Substitutions in a minibinder against molybdopterin synthase

The target is the catalytic subunit of a bacterial molybdopterin synthase.

Target sequence: MTIKICDVAFEPFSEIQTFQNALALNGKFGATSIFIGTMRDFNDGDDVQAMMLEHYDGMTQKQLTKMVTTTKSKWQILDFLIVHRIGEILPNEPIVLVAVWSAHRNEAFEACRYLMEELKANAPFWKLEKLATNQNRWVSKF

Starting binder sequence: SLEEEKSELSDALYELEIKASKARDKAAKTARKRGNKKAEKALDDLGTKMLAGFKAGYKAIDNMQ

Backbone model:
């Protein structure tokens, strides 16, 4: 189980492949559910040039760990990968990767959905949008 | 223990952060939908101050001895 915070761009499919290869779970998982959140160049009718994600690192790790622990208590999951970008993010760059490995598809779908909703509601990231007008706008991810 | 006290304080501060952030975001979305630019600006300023304050709070907790 891995929670990775990146301050540079990451490649979601490379992260998944590298993590899966290291799991040594060949023959054990029957499903992988994946969510990739990507930076759009628009929000609420405005052109968005960039986004800055802020956090307090110790609290980020604590809260993400709680979310994963709760998820594992609810579903039979073989493993998880979470990669979350911070810092300045440009359009088309990945923001978040959530991947769940399980024996059967229902657990993979349910756990991935639950974890993504928890990240949206309760993850301790602050989002500042830089608009085409060169104005900044806080947009809570809660 | 000191570590337990720090953990309890940071949990409490985090719950306050989540609650305040949700309230600010709801108000900001409403102000934007209504075209109230003055309120939007005030709420953006509040967001900046809240981030700085919560970060300072976590740092103060970490520095407890």
């Amino acid at each position: 189980m891995t929670i990775k915070i990146c301050d540079v761009a990451f490649e979601p499919f490379s992260e998944i492949q590298t993590f899966q290869n290291a799991l040594a779970l060949n023959g054990k998982f029957g499903a992988t559910s994946i969510f990739i959140g990507t930076m759009r160049d628009f929000n609420d009718g405005d052109d968005v040039q960039a986004m800055m994600l802020e956090h307090y690192d110790g609290m980020t790790q604590k809260q993400l760990t709680k979310m994963v622990t709760t998820t594992k208590s609810k579903w039979q999951i073989l493993d998880f990968l979470i990669v979350h970008r911070i810092g300045e993010i440009l359009p088309n760059e990945p923001i978040v990767l959530v991947a769940v490995w399980s024996a059967h598809r229902n657990e993979a779908f349910e756990a991935c959905r639950y974890l993504m909703e928890e990240l949206k509601a309760n993850a301790p990231f602050w989002k500042l949008e830089k608009l085409a007008t060169n104005q900044n706008r806080w947009v809570s991810k809660f | 223990s000191l570590e337990e006290e720090k953990s309890e304080l940071s949990d409490a501060l985090y719950e306050l952060e989540i609650k305040a952030s949700k309230a600010r975001d709801k108000a900001a979305k409403t102000a934007r939908k209504r075209g109230n630019k003055k309120a939007e600006k005030a709420l953006d300023d509040l967001g900046t101050k809240m981030l700085a304050g919560f970060k300072a709070g976590y740092k103060a907790i970490d520095n407890m001895q």

All structures and effects described here are computed, with each change judged from a predicted interface and nothing measured in the laboratory.

The first variant introduces Ser21Met and Asp25Ser into the starting binder's first helix, and predicted binding is unchanged. Met21 lies against target Trp126 and Lys141 instead of Phe142, while Ser25 stays beside target Ser140 but loses the hydrogen bond to its backbone. Gains and losses may cancel, and the starting design remains the current lead.

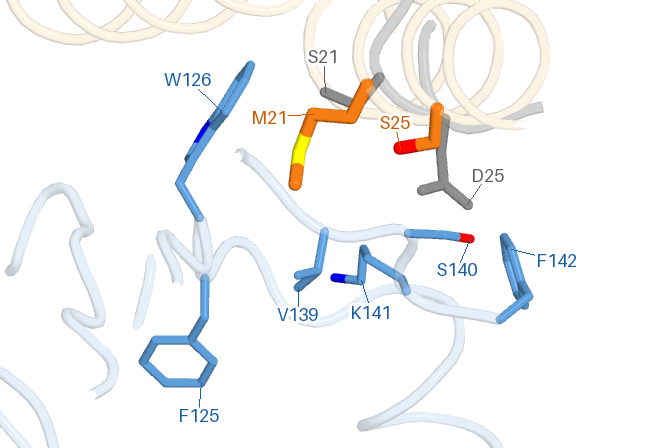
Ser21Met and Asp25Ser near target Trp126, Ser140, Lys141 and Phe142, with old side chains gray, new ones orange and target residues blue. Dashes in these pictures mark polar contacts in a single prediction; the text follows the consensus of the predictions, so the two can differ.

Ile18Leu with Arg32His, also in the first helix, is predicted to be tolerated. Leu18 keeps contact with target Asn122 but not Phe142. His32 replaces salt bridges to target Asp44 and Asp46 with a hydrogen bond to Asp46, suggesting that those charge pairs are dispensable. Neither substitution is kept.

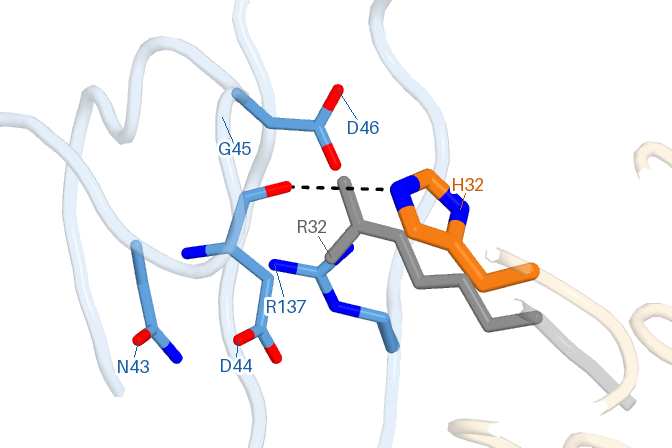
Arg32His beside target Asp44, Asp46 and Arg137.

Combining Tyr14Ile with the second-helix substitution Leu51Tyr leaves predicted binding about the same. Ile14 still meets target Met59 and Gln63, but gives up Pro124 and a hydrogen bond to the Asn122 backbone. Tyr51 covers target Glu54, Trp126 and Trp138 as leucine does. The current lead stands.

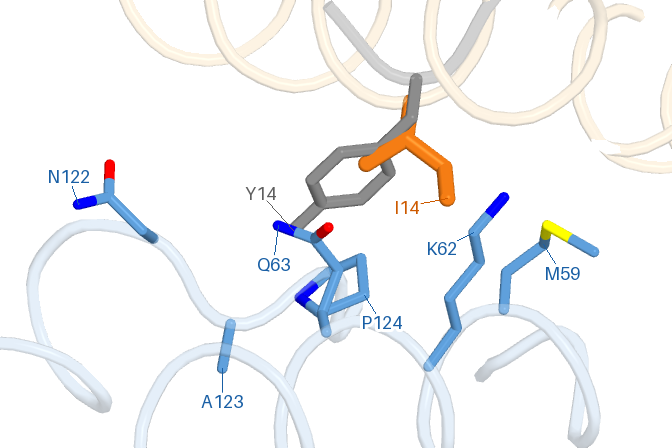
Tyr14Ile among target Met59, Gln63, Asn122 and Pro124.

The variant carrying Asp11Met and Ile18Arg is predicted to bind worse and is discarded. It cannot be placed reliably on the target, so its contacts are unknown. Removing Asp11's salt bridges to target Lys62 and Lys66 could be responsible, as could putting a charge where Ile18 rests against target Asn122 and Phe142.

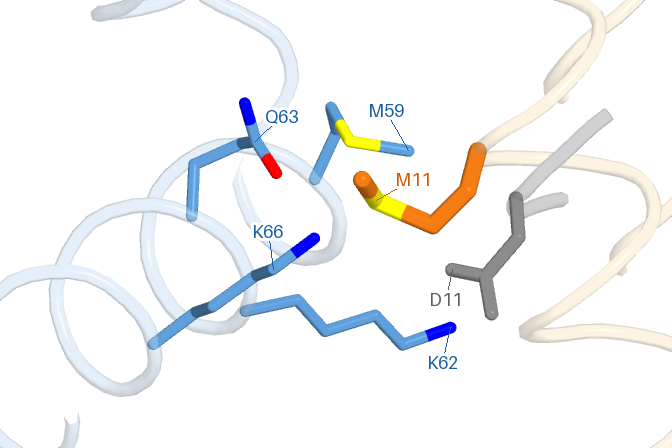
Asp11Met with target Lys62 and Lys66.

With Leu51Phe and Lys59Arg, predicted binding holds level. Phe51 adds target His55 to leucine's contacts and Arg59 leans more fully on target Tyr56, while the salt bridge from binder Lys55 to target Glu54 disappears, perhaps offsetting the added packing. The pair is not adopted.

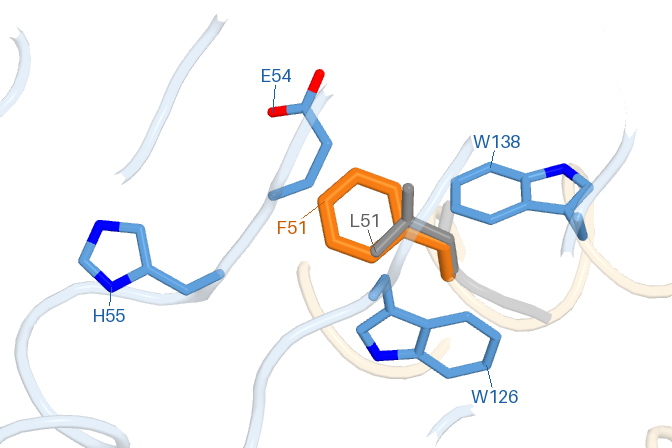
Leu51Phe near target Glu54, His55, Trp126 and Trp138.

Leu51Tyr together with Lys59Gln is predicted to be tolerated, leaving the current lead in place. Tyr51 retains leucine's partners and Gln59 settles against target Tyr56, while binder Lys55 again loses its salt bridge. An aromatic ring at position 51 appears to fit without offering more than leucine.

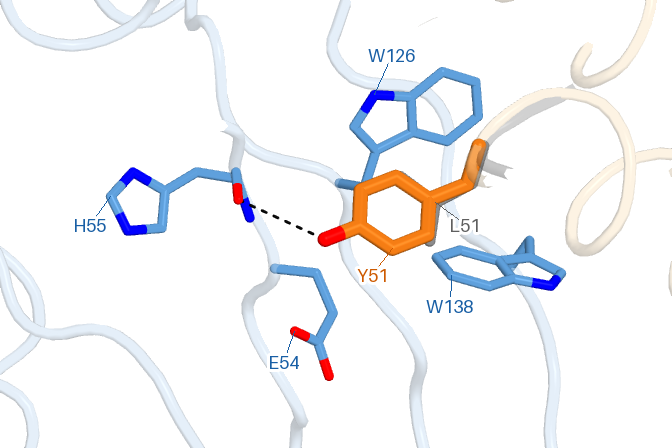
Leu51Tyr beside target Glu54, Trp126 and Trp138.

Ser10Val and Arg32Tyr are together predicted to diminish binding and are dropped. No dependable arrangement of the complex emerges. Valine cannot reproduce Ser10's hydrogen bond to target Lys62, nor tyrosine the salt bridges of Arg32. Since histidine is tolerated at position 32, lost charge alone seems an incomplete explanation.

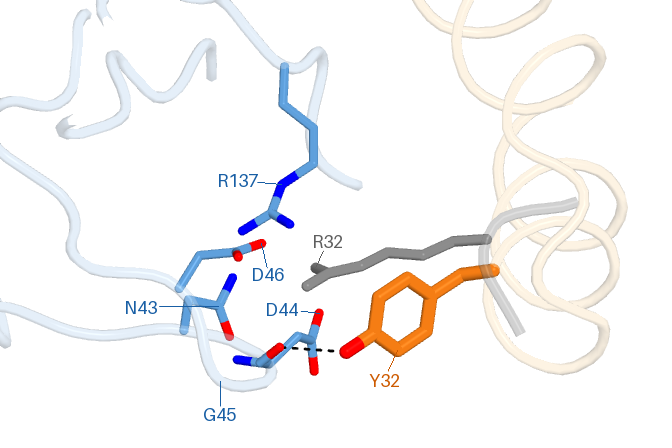
Arg32Tyr near target Asp44, Asp46 and Arg137.

When Tyr14Leu is paired with Gly47Arg, the modelled interface deteriorates, and the binder's placement becomes uncertain. Leucine lacks tyrosine's ring and hydroxyl, but so does the tolerated isoleucine. Gly47, in the second helix, just grazes target Trp126 and Trp138, where arginine may lack room. The variant is set aside.

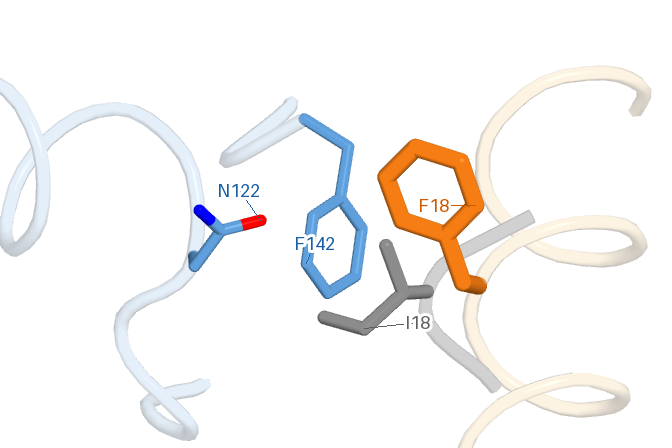
Ile18Phe with target Asn122 and Phe142.

Ile18Phe with Gly47Leu, tried immediately before that pair on the same current lead, is predicted to be damaging and is also dropped. Its contacts cannot be assigned reliably. Phenylalanine may crowd target Asn122 and Phe142, or leucine the tryptophans. Both pairs enlarge Gly47, which suggests limited space there, although neither isolates the change.

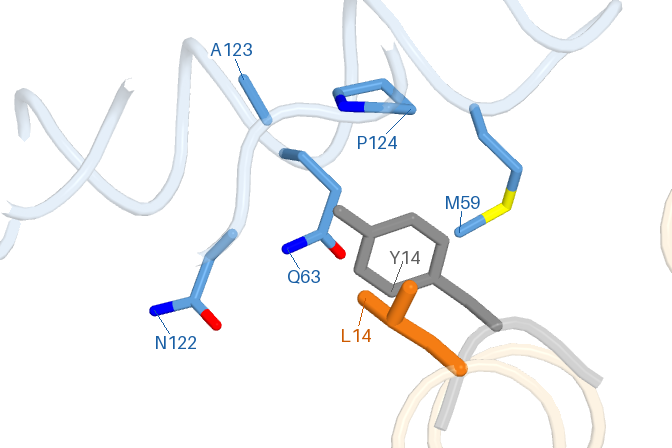
Tyr14Leu among target Met59, Gln63, Asn122 and Pro124.

Met50Phe and Asp62Arg, in the second helix, make no clear difference to predicted binding. Phe50 takes over methionine's contact with target Trp126, and Arg62 still hydrogen bonds to target Tyr56, though it no longer lies against it. That neutral partner apparently accepts either charge. Neither substitution is retained.

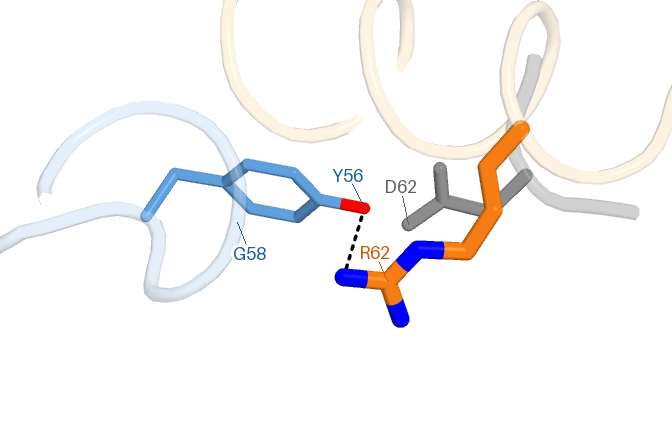
Asp62Arg beside target Tyr56 and Gly58.

Predicted binding is unchanged by Arg24Lys with Leu51Ile. Lys24 loses arginine's hydrogen bond to the target Trp138 backbone and hardly reaches that residue. Ile51 leaves target Glu54 but stays on Trp126 and Trp138, which may be what matters at this position. The current lead stays.

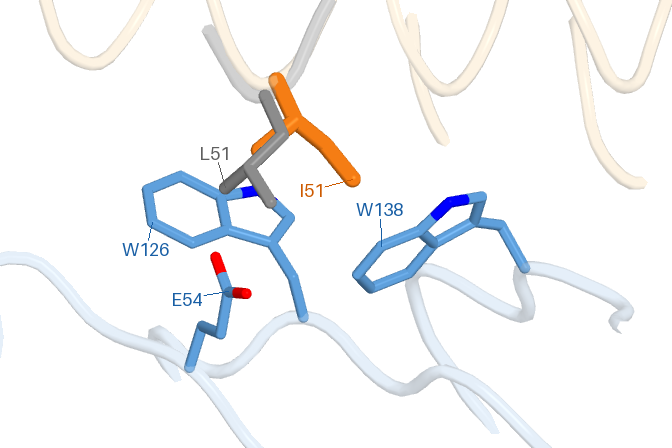
Leu51Ile with target Glu54, Trp126 and Trp138.

A variant with Ser10Glu and Thr30Ile is predicted to bind about as well as the current lead and does not replace it. Glu10 turns the hydrogen bond with target Lys62 into a salt bridge and also touches target Met59. Position 30 makes no lasting contact either way, and binder Asp62 loses its hydrogen bond to target Tyr56.

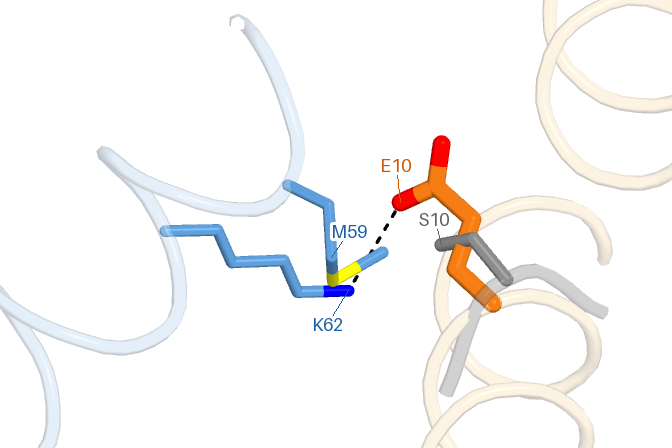
Ser10Glu near target Met59 and Lys62.

Ser21Met with Arg24His is predicted to be tolerated. Position 21 trades target Phe142 for Pro124 and Trp126, while His24 stays against target Trp138 without arginine's hydrogen bond to the backbone. New hydrophobic packing may balance the lost bond, and the pair is not carried forward.

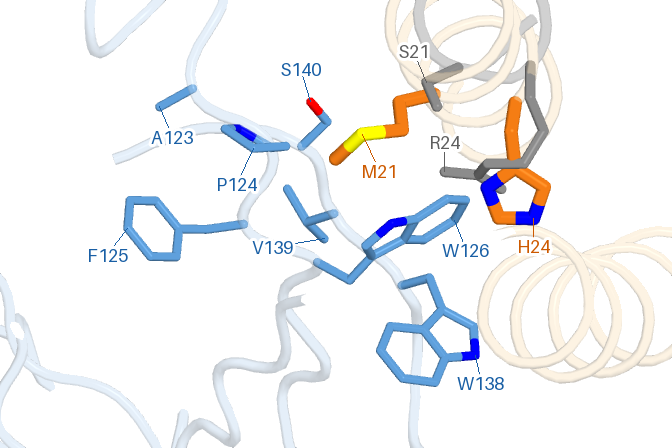
Ser21Met and Arg24His near target Pro124, Trp126 and Trp138.

Ser10Glu combined with Asp25Ser is predicted to boost binding, and this variant becomes the current lead. The longer, acidic Glu10 again reaches target Met59 and pairs with Lys62, while Ser25 gives up aspartate's contacts with target Ser140. Each substitution has appeared in a neutral pair, so neither earns sole credit, and the contacts do not explain why this combination differs.

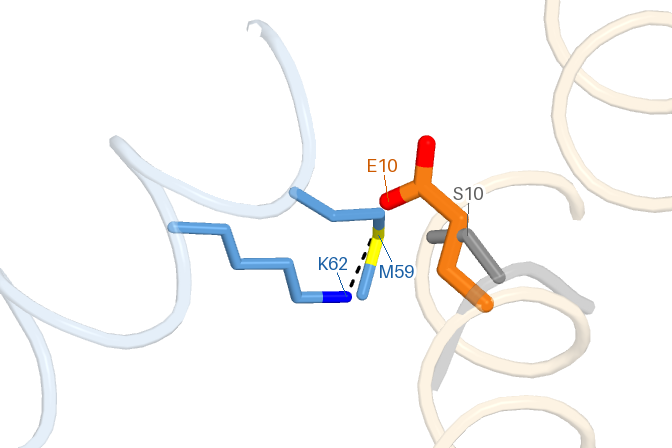
Ser10Glu beside target Met59 and Lys62.

On adding Ser21Met and Lys55Met, the modelled interface improves greatly, and both join the current lead. Met21 keeps target Lys141 and exchanges Phe142 for Trp126. Met55 leaves target Trp126 and the Glu54 salt bridge to lie against target His55 and Tyr56. Elsewhere, binder Asp11, Ile18 and Lys22 gain contacts with target Gln63, Pro124 and Ala121, respectively. Flexible, nonpolar methionines plausibly suit these aromatic surfaces. Because earlier Ser21Met variants are neutral, the gain may depend on Met55 or on the combination.

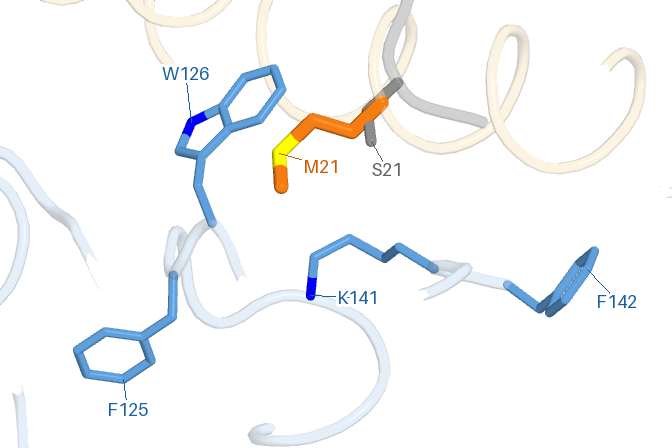
Ser21Met among target Trp126, Lys141 and Phe142.

Asp44Asn with Lys59Glu, both in the second helix, is predicted to bind far worse and is rejected. Binder Asp44 hydrogen bonds to target Trp138 through its own backbone and also bonds to that residue's backbone. Asn44 loses the former link, keeps the latter and adds one to the target Asn136 backbone. Glu59 largely withdraws from target Tyr56, and the newly gained contacts with target Gln63, Pro124 and Ala121 vanish.

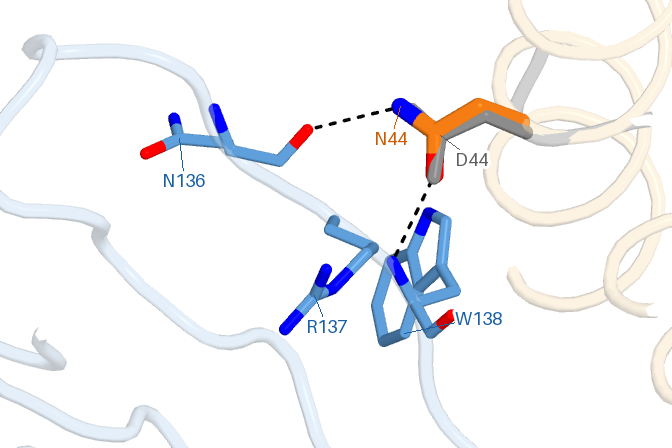
Asp44Asn beside target Asn136, Arg137 and Trp138.

Pairing Glu15Lys with Lys59Glu leaves predicted binding unchanged, and neither is kept. Position 15 has no persistent target contact before or after, and Glu59 again only brushes target Tyr56. That packing therefore seems dispensable, pointing to Asp44Asn as the likelier cause of the preceding loss.

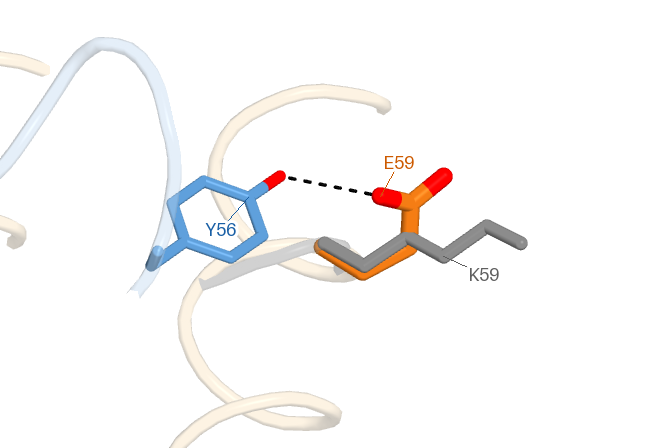
Lys59Glu near target Tyr56.

With Ser7Asp and Asp44Asn, predicted binding is sharply reduced. Asp7 swaps serine's hydrogen bonds to target Lys62 for a salt bridge, Asn44 repeats its altered bonding, and binder Asp11 and Ile18 again lose target Gln63 and Pro124. Asp44Asn is common to both large losses, though never tested alone. Aspartate may hold the binder in a better register along this target strand.

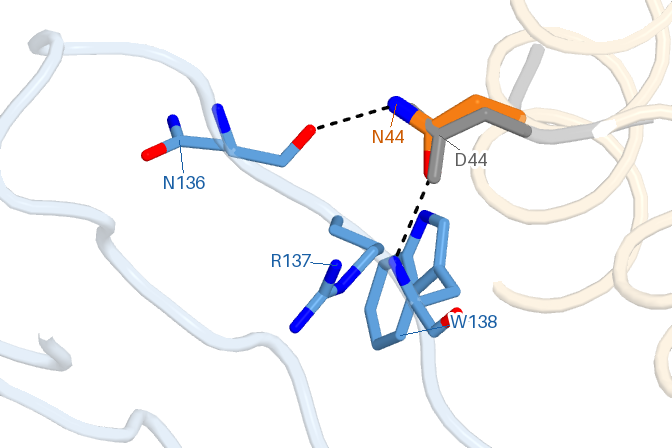
Asp44Asn with target Asn136, Arg137 and Trp138.

The best design overall carries Ser10Glu, Ser21Met, Asp25Ser and Lys55Met. Its interface is modelled with confidence, and it is predicted to bind far better than the starting design.

Final binder sequence: SLEEEKSELEDALYELEIKAMKARSKAAKTARKRGNKKAEKALDDLGTKMLAGFMAGYKAIDNMQ

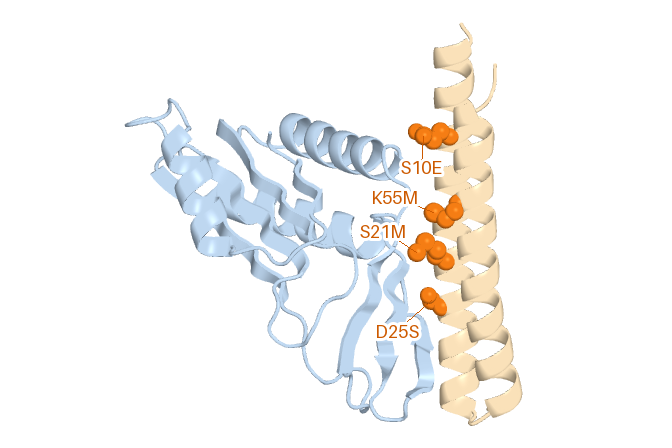
The final complex, with the target pale blue, the binder pale orange and side chains that differ from the start as orange spheres.

The predictions favor a binder that covers the target's nonpolar patches and flanks them with polar anchors. On the first helix, acidic residues at positions 10 and 11 face target Lys62 and Lys66, while Tyr14 and Ile18 cover target Met59, Asn122 and Pro124. Methionine at 21 reaches target Trp126, accompanied by a small serine at 25. On the second helix, aspartate at 44 engages target Trp138, an aliphatic or aromatic residue at 51 spans both tryptophans, and methionine at 55 meets target His55 and Tyr56. Binder positions 24, 59 and 62 appear more permissive.

The predictions argue most strongly against asparagine at binder position 44. They also disfavor variants with large residues at 47, arginine or phenylalanine at 18, methionine at 11, leucine at 14, or valine at 10 with tyrosine at 32, although all these cautions rest on paired substitutions.